# Fitting a minibinder to a helical face of an actinomycete sigma factor

The site on this sigma factor from Actinomycetes posed an awkward chemical problem. Its central helix offered mostly glycine, alanine and valine, a low, nonpolar surface with little to grip, bordered by arginines and acidic residues. The starting design, a 91-residue minibinder, met it with its second and third helices and a loop.

Target sequence: MTPAEGSDAAATVGDLVAAVHREHWGRVVAATVGTAGDLDTAEDCAQRAFERALETWRPATVPSNPVGWLVRTARNHALDLHRRGG

Starting binder: MIREFFEEFKSAISESEDEEFREIGEYILEGIEDLYNESARRARERGKSEEEIRREVKGLIEEFLKLFERYPFPGSEFFYDFLARFLRRLE

Predicted complex (target, then binder):
């Protein structure tokens, strides 16, 4: 049941994040551009959200809606940048 | 003019039954609307012209156009065409 280290480890957190990145990167960036103010910043914020997922998600705590979590995280970072920059 | 855009765009995205399409449309609308409202607020406080507000909104629209050129997905051509038409009206 705690099967994460065998060949079922293909469903590890790292593999999940990679799959979400491959399939949903554009969507996360699209959700972030308006808050970020430009495409380059949106890409940076989205990338940080994916990095944070790698650092913090565990098999038992992967969000039920991973894309939604990534969008929220990227947008929150973009907001923080604008508050500090402005 | 910009308020007309908000209503027109919102109407167009609500016609789709594709949840992802509507979700992305809502993010686009939110971004442009938030920028417009923030720019208008600053204009009232500092005497900025409507031309400056328009320029800032045009800039963000252009960033969305770049996005859809780089990361196209089924249906994204609708957003591109709609935004490109609006961009021309801002000129």
């Amino acid at each position: 049941m705690t099967p994460a280290e065998g060949s079922d480890a293909a469903a590890t957190v790292g593999d999940l994040v990679a799959a979400v990145h491959r399939e949903h990167w554009g969507r996360v960036v699209a959700a972030t551009v308006g808050t970020a103010g430009d495409l380059d910043t949106a890409e940076d914020c989205a990338q940080r959200a994916f990095e944070r997922a790698l650092e913090t998600w565990r098999p038992a705590t992967v969000p039920s809606n991973p894309v939604g979590w990534l969008v929220r995280t990227a947008r929150n970072h973009a907001l923080d940048l604008h508050r500090r920059g402005g | 003019m910009i308020r007309e855009f908000f209503e027109e765009f919102k109407s167009a995205i609500s016609e789709s039954e594709d949840e992802e399409f509507r979700e992305i449309g809502e993010y686009i609308l939110e971004g442009i609307e938030d920028l417009y409202n923030e720019s208008a607020r600053r204009a009232r406080e500092r005497g900025k012209s409507e031309e400056e507000i328009r320029r800032e909104v045009k800039g963000l629209i252009e960033e969305f156009l770049k996005l859809f050129e780089r990361y196209p997905f089924p249906g994204s051509e609708f957003f591109y065409d709609f935004l490109a038409r609006f961009l021309r009206r801002l000129e």

All structures and effects here came from computationally modelling and assessing the interface, and none was measured. Each candidate carried two swaps and was compared with the reference, the best design up to that point.

## E26H and Y27L

E26H with Y27L left predicted binding about the same, and neither was kept. Binder position 26, on helix 2, made no steady contact either way. Leucine retained the tyrosine's packing against target A31 and R75 but lost V71. The binder shifted, giving up two salt bridges, forming another and bringing its I28 onto target A30 and A31, which may have compensated.

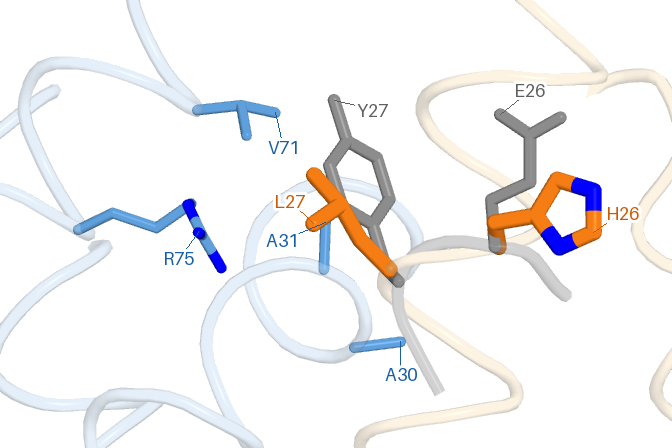
Y27L and E26H near target A30, A31, V71 and R75, with old side chains gray, new ones orange and target residues blue. Throughout, dashed lines are the polar contacts of just the one model drawn; some don't hold up in repeat predictions, and the text doesn't count them.

## E20D and F64I

This pair was predicted to impair binding severely. On helix 2, the shorter D20 formed a salt bridge with target R27. On helix 3, I64 still touched target V33, although binder L60 no longer did. Replacing a broad ring with a branched side chain may have loosened the packing there.

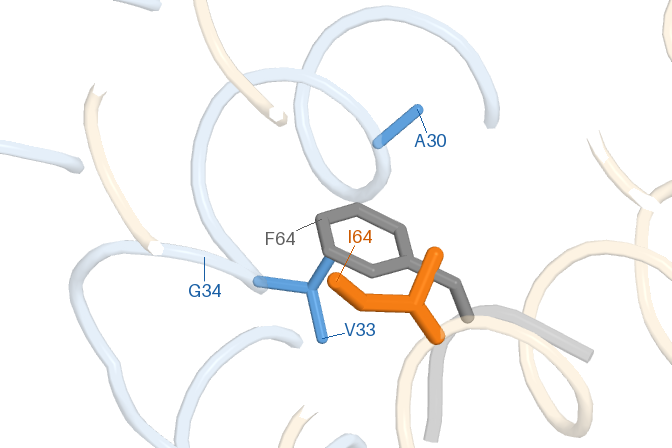
F64I beside target A30, V33 and G34.

## E30Q and G31N

Predicted binding fell sharply with these helix 2 swaps, and the binder could not be placed reliably. Glutamine removed the charge that had paired with target R75. Asparagine added a side chain where glycine had just grazed target G34, possibly crowding the helices.

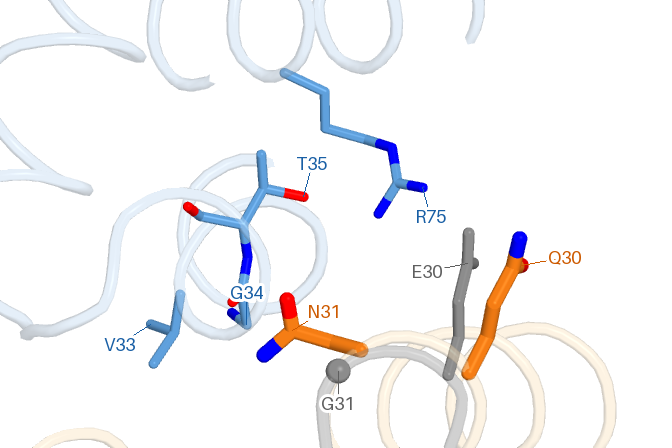
G31N and E30Q laid onto the earlier pose, with target V33, G34, T35 and R75.

## L67I and Y71F

Together, L67I and Y71F were predicted to impair binding. On helix 3, isoleucine kept the leucine's contacts with target V29, A30 and L39 and added G26 and V33. In the loop, phenylalanine lost the tyrosine's hydrogen bonds to target W25 and E43. The extra packing apparently did not offset the cost of these swaps.

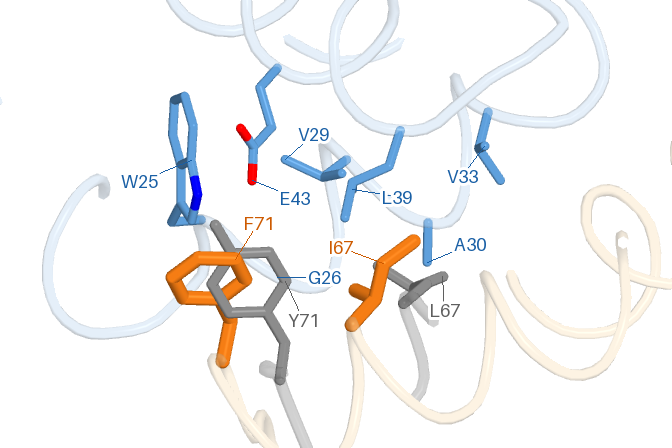
L67I and Y71F among target W25, G26, V29, A30, V33, L39 and E43.

## L60R and Y71D

These swaps were predicted to improve binding, and both entered the reference. On helix 3, L60 had rested against target V33, G34 and G37. Arginine kept the V33 contact and hydrogen-bonded to the backbone of target G37, plausibly a good use of its long stem and polar tip. D71 still touched target W25 but lost the tyrosine's hydrogen bonds and sat near the like-charged target E43. Elsewhere, binder E20 gained a salt bridge to target R27, and binder I24 settled onto target A30 and A31. Neither swap could be credited alone.

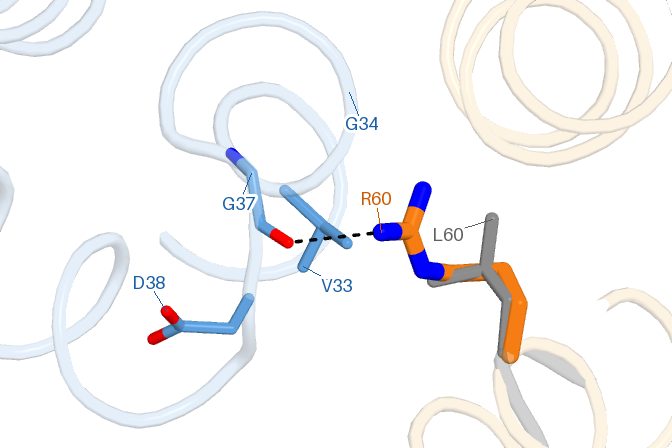
L60R with target V33, G34, G37 and D38, the old binder laid onto the new pose.

## G31E and E63N

This candidate was predicted to bind far more weakly and gave no dependable pose. Binder E63 had hydrogen-bonded to the backbone of target L39, which the shorter asparagine might not reach. Binder G31, facing target G34, had again been enlarged, suggesting that space there was tight.

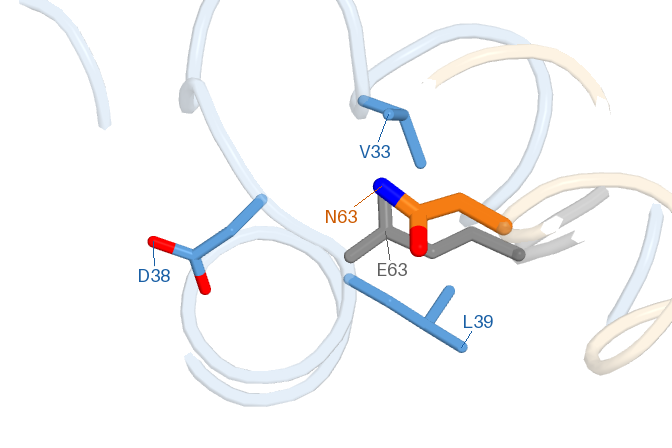
E63N near target V33, D38 and L39.

## E19P and I24L

Modelled binding hardly moved with E19P and I24L, so the reference stood. On helix 2, position 19 had no lasting target contact, while leucine covered target R27, A30 and A31 as isoleucine had. That patch seemed to accept either isomer.

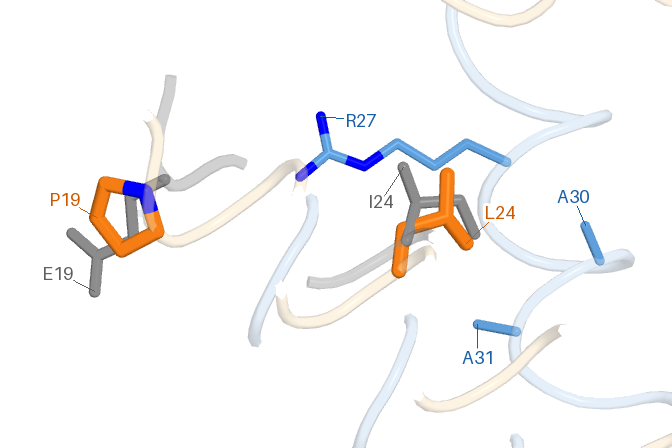
I24L and E19P with target R27, A30 and A31.

## E63Q and P74E

The prediction for this pair was essentially unchanged binding, and it was not adopted. Q63 lost the backbone hydrogen bond to target L39 but lay against D38 and L39. In the binder's loop, E74 gave up the proline's contacts with target E23 and H24. Neither lost interaction appeared essential.

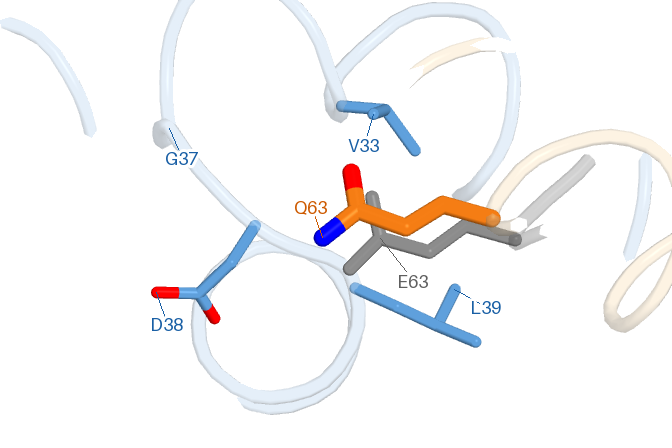
E63Q beside target V33, G37, D38 and L39.

## R60E and P72V

A large loss of predicted binding followed R60E and P72V, leaving no trustworthy pose. Glutamate could not donate the arginine's hydrogen bond to target G37, and its charge may have been repelled by target D38. The loop proline had only brushed target E23, though replacing it could have altered the loop's shape.

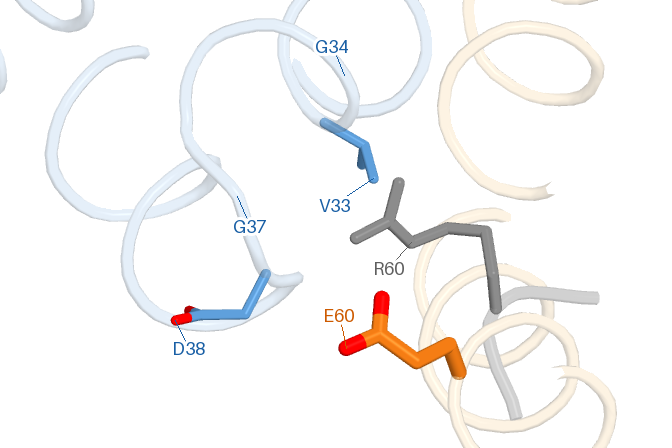
R60E laid onto the earlier pose, with target V33, G34, G37 and D38.

## E15A and E63Q

These swaps made no appreciable difference to predicted binding and were left behind. Position 15, on helix 1, had no steady target contact. Q63 again leaned on target L39 without the hydrogen bond, reinforcing the view that this bond was dispensable.

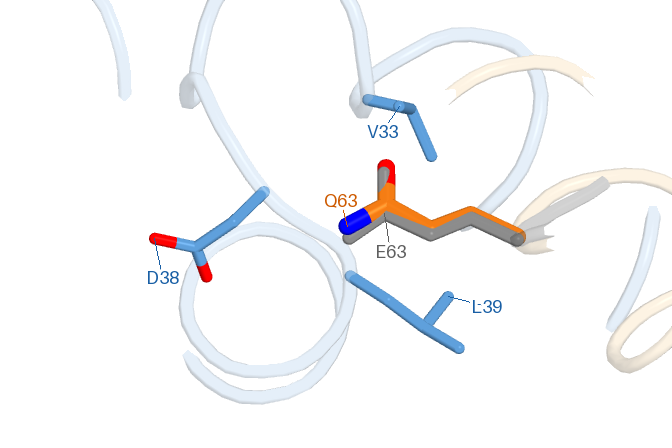
E63Q with target V33, D38 and L39.

## F68W and F73M

Replacing both phenylalanines was predicted to impair binding greatly, and no clear pose emerged. F68 on helix 3 had covered target A30, and F73 in the loop had lain across target G26 and R27. Tryptophan may have been too bulky, or methionine too flexible to substitute for a flat ring.

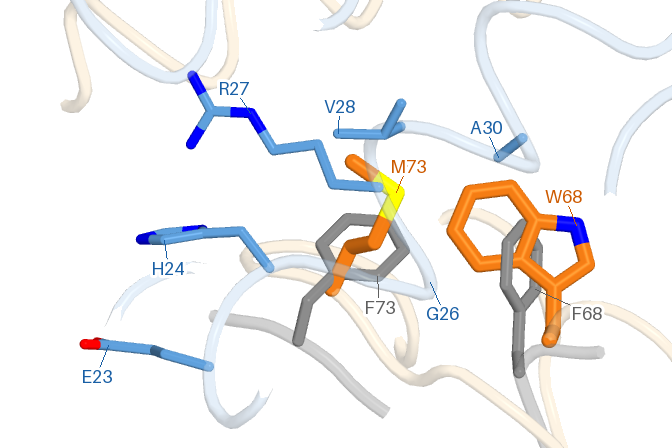
F73M and F68W laid onto the earlier pose, with target E23, H24, G26, R27, V28 and A30.

## I24V and L67S

Expected binding dropped steeply with I24V and L67S, and the binder's placement became uncertain. The original side chains converged on target A30 from separate helices, with binder L67 also covering target V29 and L39. Shortening one and making the other small and polar probably hollowed out the nonpolar centre.

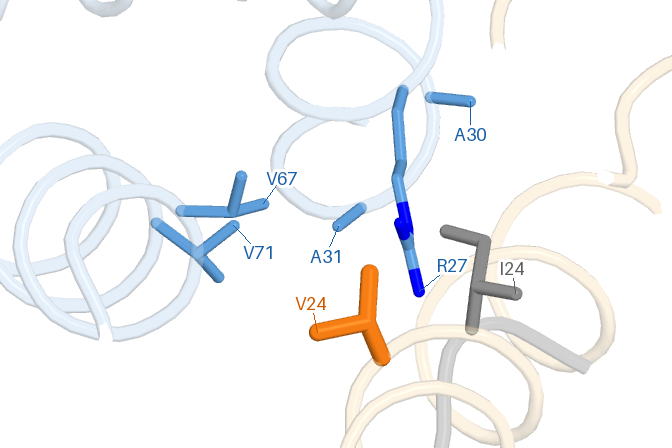
I24V near target R27, A30, A31, V67 and V71.

## L67E and D71S

This combination was predicted to impair binding heavily, with no reliable pose. Serine removed the negative charge beside target E43, but any relief was probably outweighed by putting a carboxylate where leucine had met nonpolar target V29, A30 and L39.

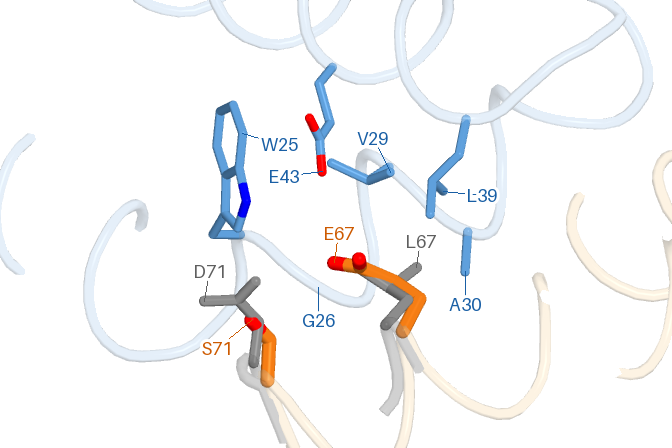
L67E and D71S with target W25, G26, V29, A30, L39 and E43.

## K58M and K66Y

Predicted binding improved with these helix 3 swaps, and both were carried into the reference. K66 had scarcely reached target L39, whereas tyrosine packed against it, offering a ring to a nonpolar side chain. That was the likelier explanation, although M58, without steady target contact, could have helped indirectly.

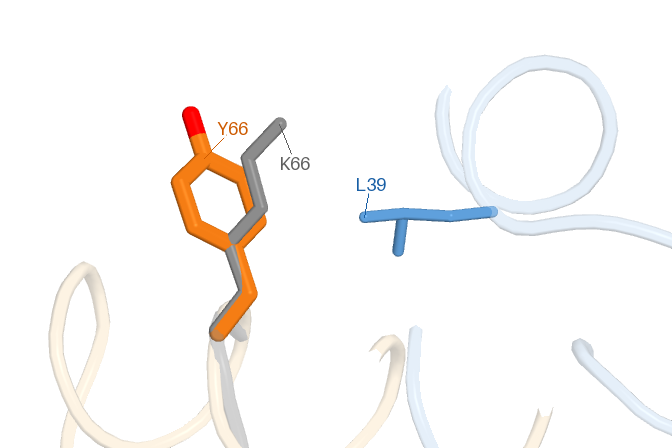
K66Y beside target L39.

## R3E and R60L

R3E with R60L was predicted to impair binding markedly. The restored leucine lost the hydrogen bond to target G37 and only skimmed V33, which supported a role for the arginine. Position 3 on helix 1 made no steady contact, but reversing its charge may also have mattered.

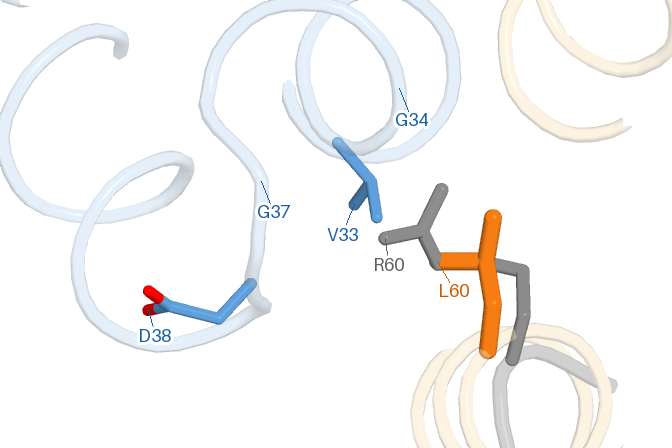
R60L near target V33, G34, G37 and D38.

## I24Y and F64L

Computed binding was much poorer for this candidate. Y24 left target A30 and A31 for N65, V67, G68 and V71, hydrogen-bonding to N65 and the G68 backbone. L64 kept target V33 but lost A30, while binder R60 came off target V33 and binder E63 off target L39. The new contacts seemed to come at the expense of helix 3's seating.

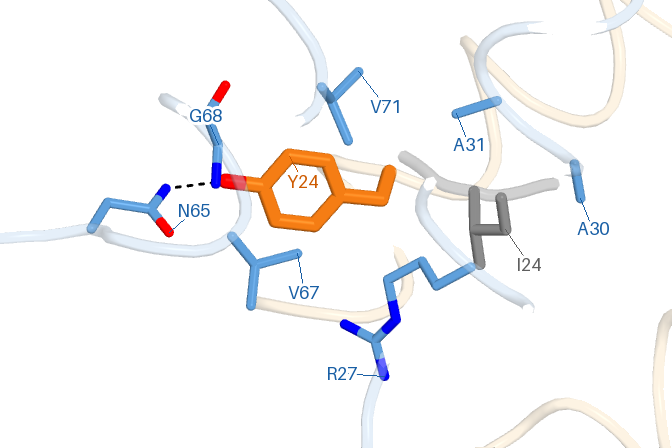
I24Y among target R27, A30, A31, N65, V67, G68 and V71.

## Y27K and P74S

These swaps were predicted to impair binding strongly and yielded no convincing pose. Lysine put a positive charge where the ring had met target A31, V71 and R75, inviting repulsion from that arginine. Since binder P74 had been replaced earlier without evident cost, Y27K was the stronger suspect.

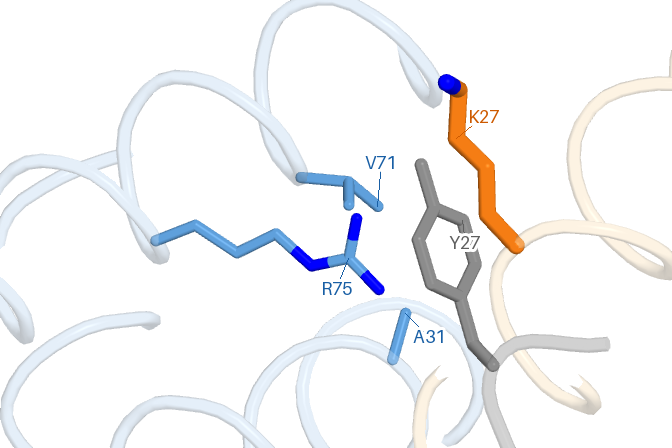
Y27K with target A31, V71 and R75.

## Y27W and F64I

The prediction for Y27W with F64I was badly impaired binding, so the reference stayed. Tryptophan kept target V71 but traded A31 and R75 for G68 and R72. Binder I64 and I24 both lost target A30, suggesting that the binder had lifted from the central patch, despite new polar contacts from its E23.

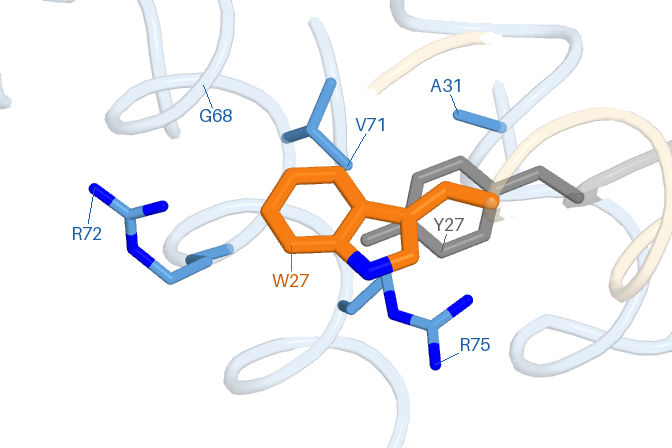
Y27W beside target A31, G68, V71, R72 and R75.

## The resulting design and what the target wanted

The best design carried K58M, L60R, K66Y and Y71D. It had a confidently modelled interface and was predicted to bind better than the start.

Final binder: MIREFFEEFKSAISESEDEEFREIGEYILEGIEDLYNESARRARERGKSEEEIRREVMGRIEEFLYLFERDPFPGSEFFYDFLARFLRRLE

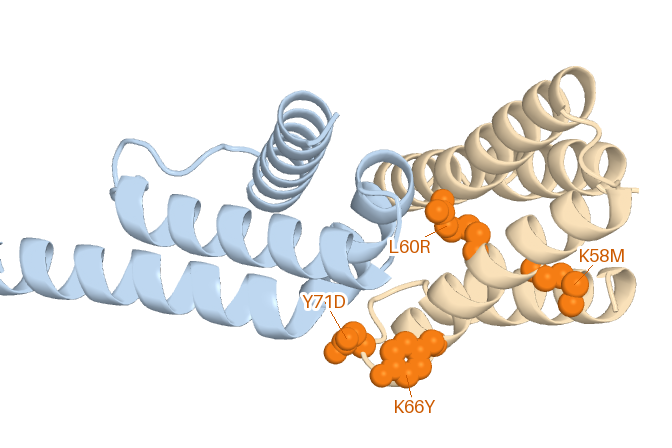
The final complex, with the target pale blue, the binder pale orange and side chains that differ from the start as orange spheres.

The predictions favored a closely fitted nonpolar centre over target G26 to V33: isoleucine or leucine at binder position 24, leucine at 67, and phenylalanines at 64, 68 and 73. Tyrosine or leucine suited position 27, and glycine suited 31. At the rim, they favored arginine at 60 reaching the backbone of target G37, with tyrosine at 66 and glutamate or glutamine at 63 against target L39. Binder E20, E30 and R70 paired with target R27, R75 and E43, respectively.

The predictions disfavored side chains at binder position 31, polar residues at 67, loss of the ring at 64, extra bulk at 24 or 27, and charges at 27 or 60 matching those nearby on the target. Because the swaps came in pairs, each of these preferences remained an inference.